Nanobody variants against HypA

The target is the hydrogenase maturation factor HypA from Corynebacterium.

Target sequence: MHEVALSEQVAAVARRAAGGRRVHSVRLRIGALRQVVPEPLAYAWEFTTAGTSLDGATLDVEWVPGRLRCPAGHESLMQGEFDVHCPRCGEVARIIGGEEFTVVDLSVSDSSGSPDSTGRPAPEEDA

Starting nanobody sequence: EVQLVESGGRLVRTGGSLRLSCAASGYTFDLLITGWFRQAPGKEREVVAAIITGNGYTWYADSVKGRFTISRDNAKNTVYLQMNSLKPEDTAVYYCARASRLTIKGILRINADYWGQGTQVTVSS

Every structure and outcome described here comes from computation, not from laboratory measurement.

With D30L and I52V, the binder likely ranks far below the starting sequence, which remains the working design. Binder D30 originally lies against target P65, and I52 against target P38 and W63. The mutant cannot be placed reliably on the target, so its contacts do not show which mutation is responsible.

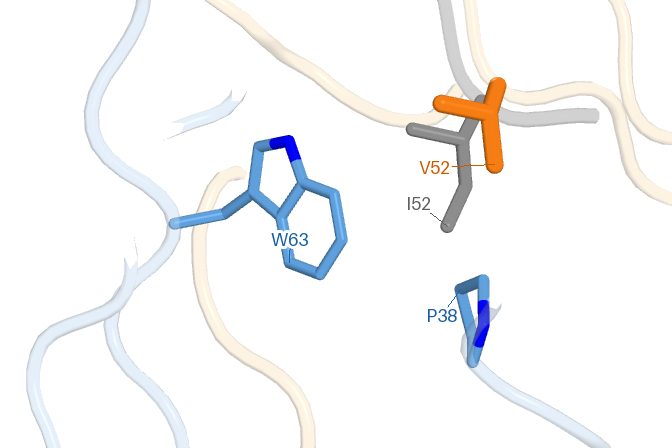
I52V is shown beside target P38 and W63, with the old side chain gray, the new one orange and target residues blue. The close-ups each come from a single predicted structure, whose polar contacts are dashed; some don't hold up in repeat predictions, and the text doesn't count them.

The predicted effect of S100N and L102I on binding is about neutral, and neither is retained. Binder positions 100 and 102 keep their backbone hydrogen bonds to target W63 and V61, and I102 still touches target P38 and W63, although binder L32 loses target V64. Main-chain bonds need no particular side chain, which may explain the tolerance.

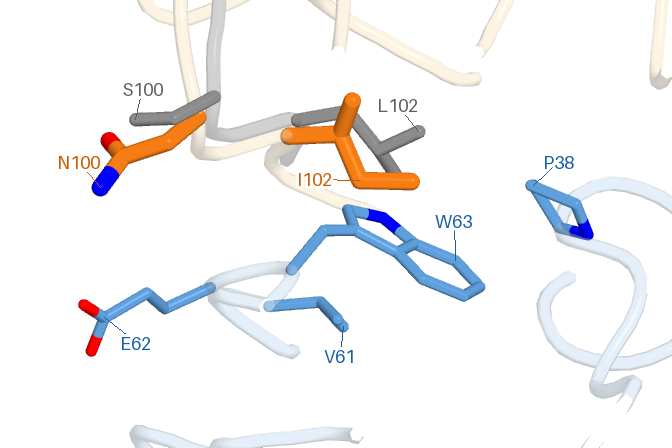
S100N and L102I are shown with target P38, V61, E62 and W63.

Should N55D and T103S be made, recognition of the target is expected to deteriorate sharply, so both are dropped. Binder N55 hydrogen-bonds to the backbone of target V36, while T103 touches target T58 and bonds to D60. The mutant has no dependable pose. Losing the hydrogen-bond donor of asparagine or the methyl of threonine could each contribute.

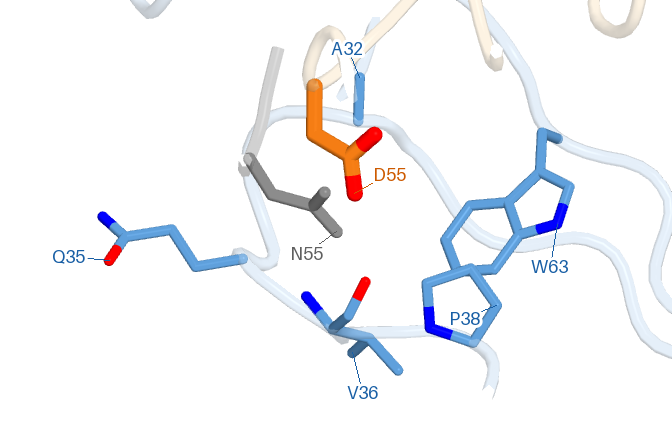
N55D is shown with target A32, Q35, V36, P38 and W63.

With N55T and R101M, the binder likely ranks far below the working design, which stands. The mutations replace the binder residues that bond to target V36 and rest against target E62, and again the pose is uncertain. Both pairs that alter N55 fare badly, suggesting a sensitive position, but neither isolates it.

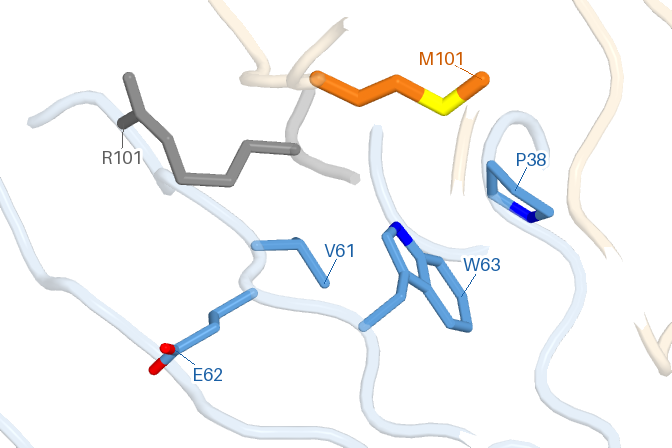
R101M is shown with target P38, V61, E62 and W63.

The modelled effect of D30F on binding is roughly neutral, and D30 stays. Phenylalanine lies against target P65 as aspartate does. Elsewhere, binder W59 gains a hydrogen bond to target E39 and binder R101 reaches target V61, without evident benefit. Position 30 appears not to require a negative charge.

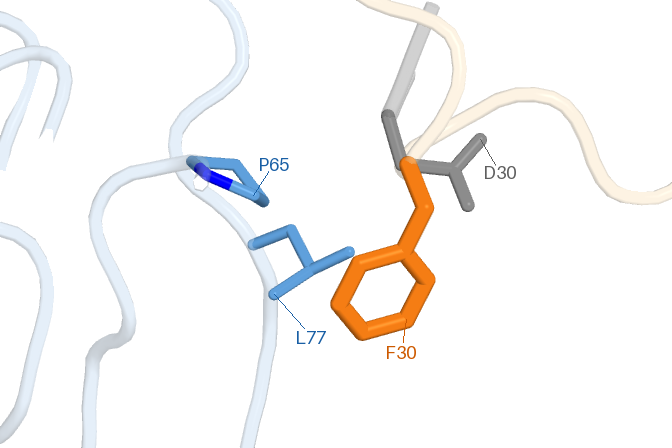
D30F is shown with target P65 and L77.

Should G54S be made, recognition is predicted to improve, and this mutant becomes the working design. The backbone of binder G54, in CDR2, hydrogen-bonds to target Q35, whereas serine only grazes target A32 and G80. Binder N55 also loses its bond to target V36. These contacts do not explain the gain, though serine may restrain a loop that glycine leaves flexible.

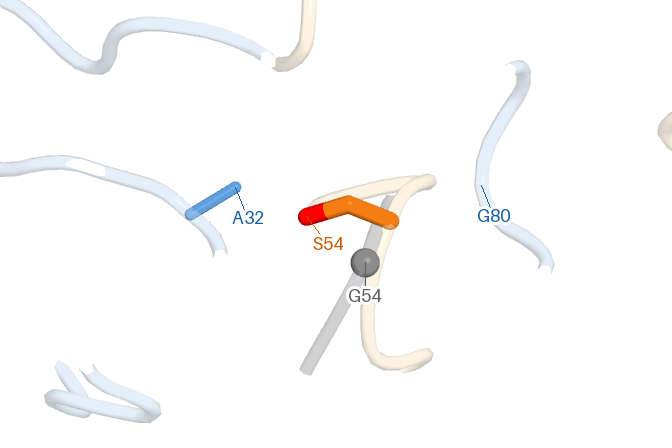
G54S is shown with target A32 and G80.

With T53M and S100N, the binder likely ranks alongside the working design, and neither is adopted. Binder T53 just brushes target G80, and methionine finds no lasting partner. N100 preserves the backbone pairing with target W63, and binder L108 adds a contact with target A42. Asparagine again seems acceptable at position 100.

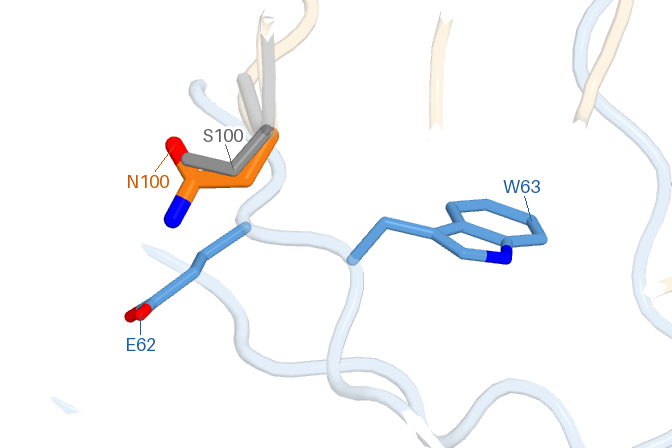
S100N is shown with target E62 and W63.

The computed effect of K105Q on binding is detrimental, so lysine stays in CDR3. Both side chains rest on target T58, leaving the decline unexplained by contacts. One possibility is that a positive charge suits this acidic stretch of the target, which includes D60 and E62.

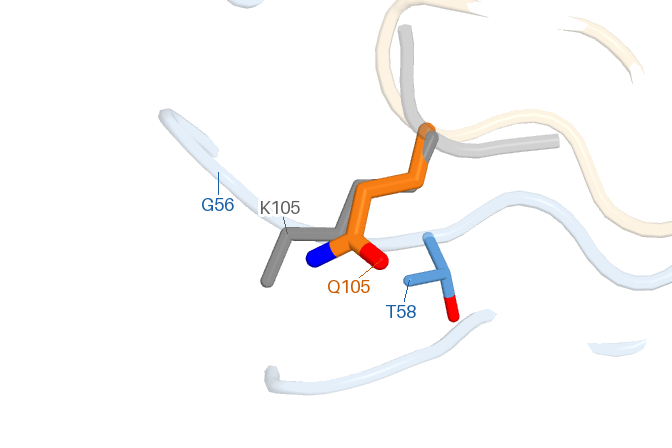
K105Q is shown with target G56 and T58.

Should L32V be made, recognition is expected to deteriorate, and leucine is kept. Either residue at this CDR1 position touches target W63 and P65. Since the partners are unchanged, the shorter, beta-branched valine may simply fit them less closely.

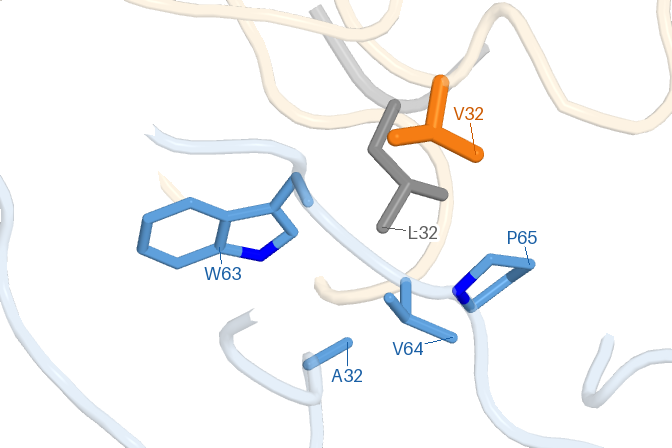
L32V is shown with target A32, W63, V64 and P65.

With S100F and L102Q, the binder likely ranks far below the working design, and both are discarded. It adopts a different pose, without the backbone bonds to target W63 and V61. F100 now meets target V13, A17, V103 and L106, while Q102 bonds to the backbone of target A17 and touches target V108. Bulk at position 100, or a polar group against target P38 and W63, could disfavor the original arrangement.

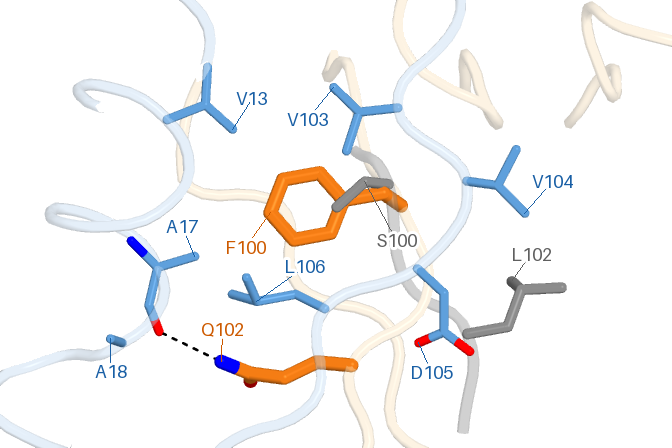
S100F and L102Q are shown near target V13, A17, V103 and L106, with the old binder laid onto the new pose.

The predicted effect of L32Y and T58N on binding is strongly detrimental, and the working design is unchanged. Binder position 32 loses target W63 and P65, position 58 loses its faint contact with target E39, and neither gains a stable partner. The pose shifts, separating binder F29 from target L77 and Q79, and binder Y57 from target P38. Tyrosine may be too large here, although T58N could contribute.

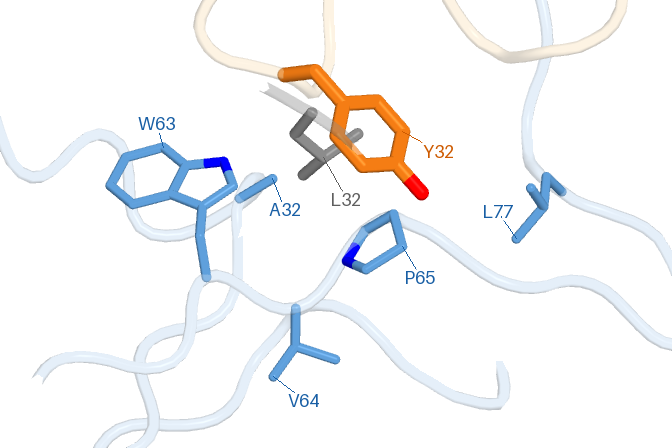
L32Y is shown with target A32, W63, V64, P65 and L77.

Should I104T be made, recognition is predicted to deteriorate greatly, so isoleucine stays. Binder I104 nestles against target L41, A42 and L59 and pairs with the L59 backbone. Threonine keeps that pairing and adds another hydrogen bond to the same backbone, but loses L41. Neither this bond nor a new contact between binder R101 and target V61 compensates, suggesting that the site needs nonpolar bulk.

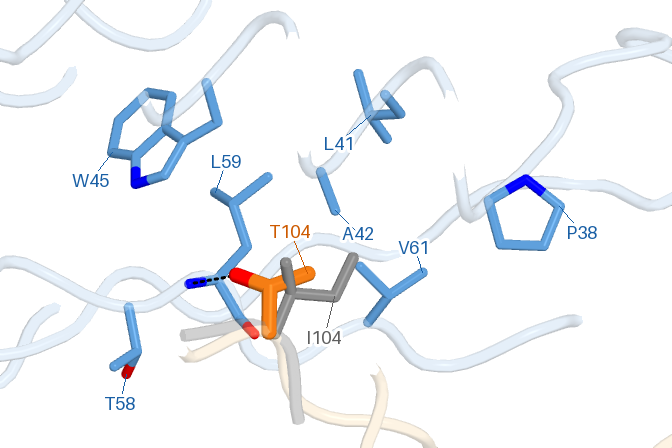
I104T is shown among target residues including L41, A42, W45 and L59.

With F29M and L108I, the binder likely ranks above the working design, and both are carried forward. M29 keeps the contacts with target L77 and Q79. I108 retains target P38 and E39 and adds A42, while binder K105 reaches target G56. A closer fit to the target helix may help, but the gain belongs to the pair.

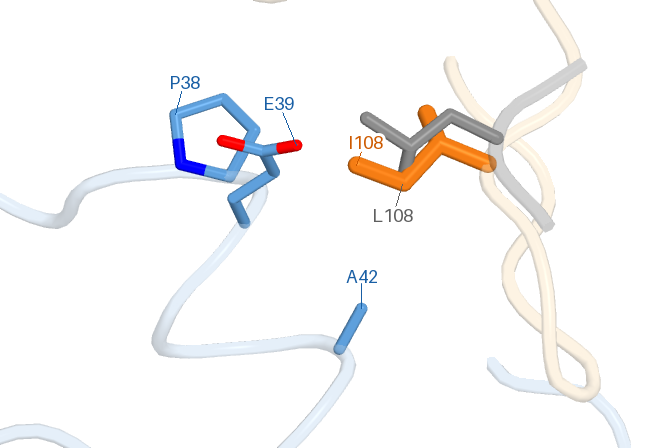
L108I is shown with target P38, E39 and A42.

The modelled effect of Y57S and I107G on binding is favorable, and both join the working design. Binder position 57 touches target V37 before and after, and position 107 has no consistent contact in either form. Binder L102 now also presses against target V61, while K105 loses target G56. The contacts offer no clear explanation, though smaller side chains may let the loops settle differently.

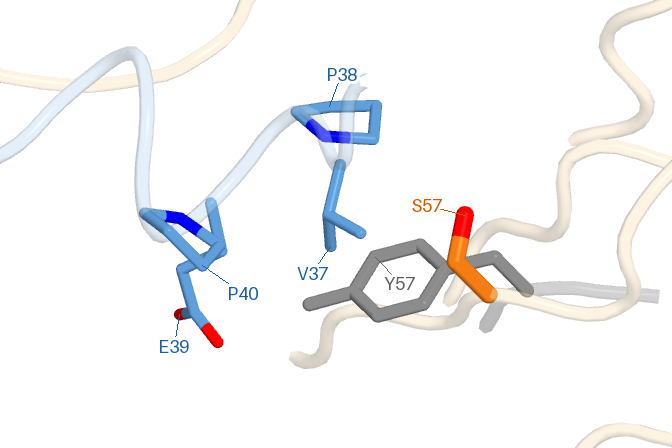
Y57S is shown with target V37, P38, E39 and P40.

Should L32Y and S100H be made, recognition is expected to deteriorate severely, and neither is kept. H100 maintains the backbone bond to target W63, but Y32 loses leucine's contacts with target W63 and P65. As the pose shifts, binder M29 leaves target L77 and Q79, and S57 leaves target V37. The resemblance to the earlier L32Y mutant points toward tyrosine without isolating it.

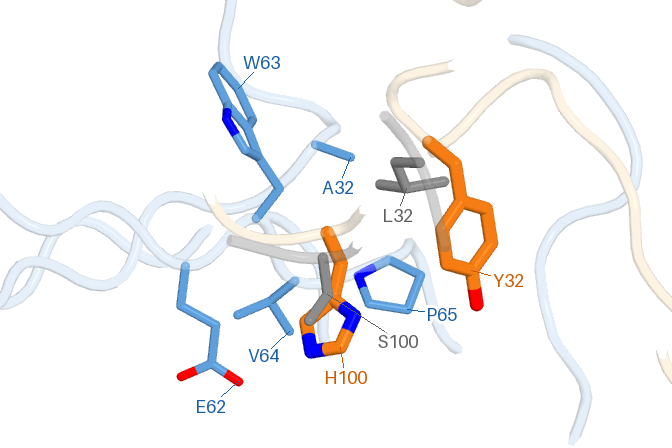
L32Y and S100H are shown with target A32, E62, W63, V64 and P65.

The best design carries F29M, G54S, Y57S, I107G and L108I. Its interface is confidently modelled, and it is predicted to bind far better than the starting nanobody.

Final sequence: EVQLVESGGRLVRTGGSLRLSCAASGYTMDLLITGWFRQAPGKEREVVAAIITSNGSTWYADSVKGRFTISRDNAKNTVYLQMNSLKPEDTAVYYCARASRLTIKGGIRINADYWGQGTQVTVSS

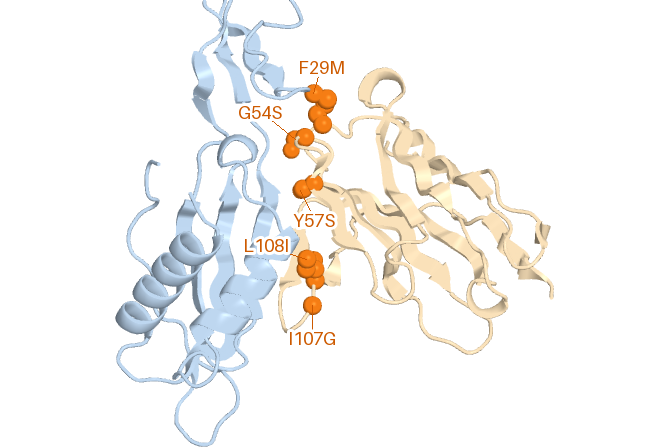
The final complex is shown with the target pale blue, the binder pale orange and side chains that differ from the start as orange spheres.

Overall, the predictions favor a binder whose CDR3 runs along the target strand, with positions 100, 102 and 104 bonded backbone to backbone to target W63, V61 and L59. The clearest side-chain preference is for hydrophobic I104, which meets target L41, A42, W45 and L59 in the final design. Serine or asparagine suits binder position 100, and leucine or isoleucine suits 102. Alongside them, binder T103 hydrogen-bonds to target D60, and lysine is preferred to glutamine at 105.

Around this strand, the predictions favor nonpolar binder side chains: L32 on target W63 and P65, I52 on target P38 and W63, M29 on target L77 and Q79, and I108 on the helix at target P38, E39 and A42. Binder W59 also covers that helix, and framework K65 forms a salt bridge with target E39. Serine is favored at binder position 54, as is S57 together with G107, while position 30 accepts aspartate or phenylalanine.

The changes to avoid are a smaller, polar residue at binder position 104, valine at 32 and glutamine at 105. Paired mutations also argue, less directly, against tyrosine at 32, replacing N55, and combining D30L with I52V or S100F with L102Q.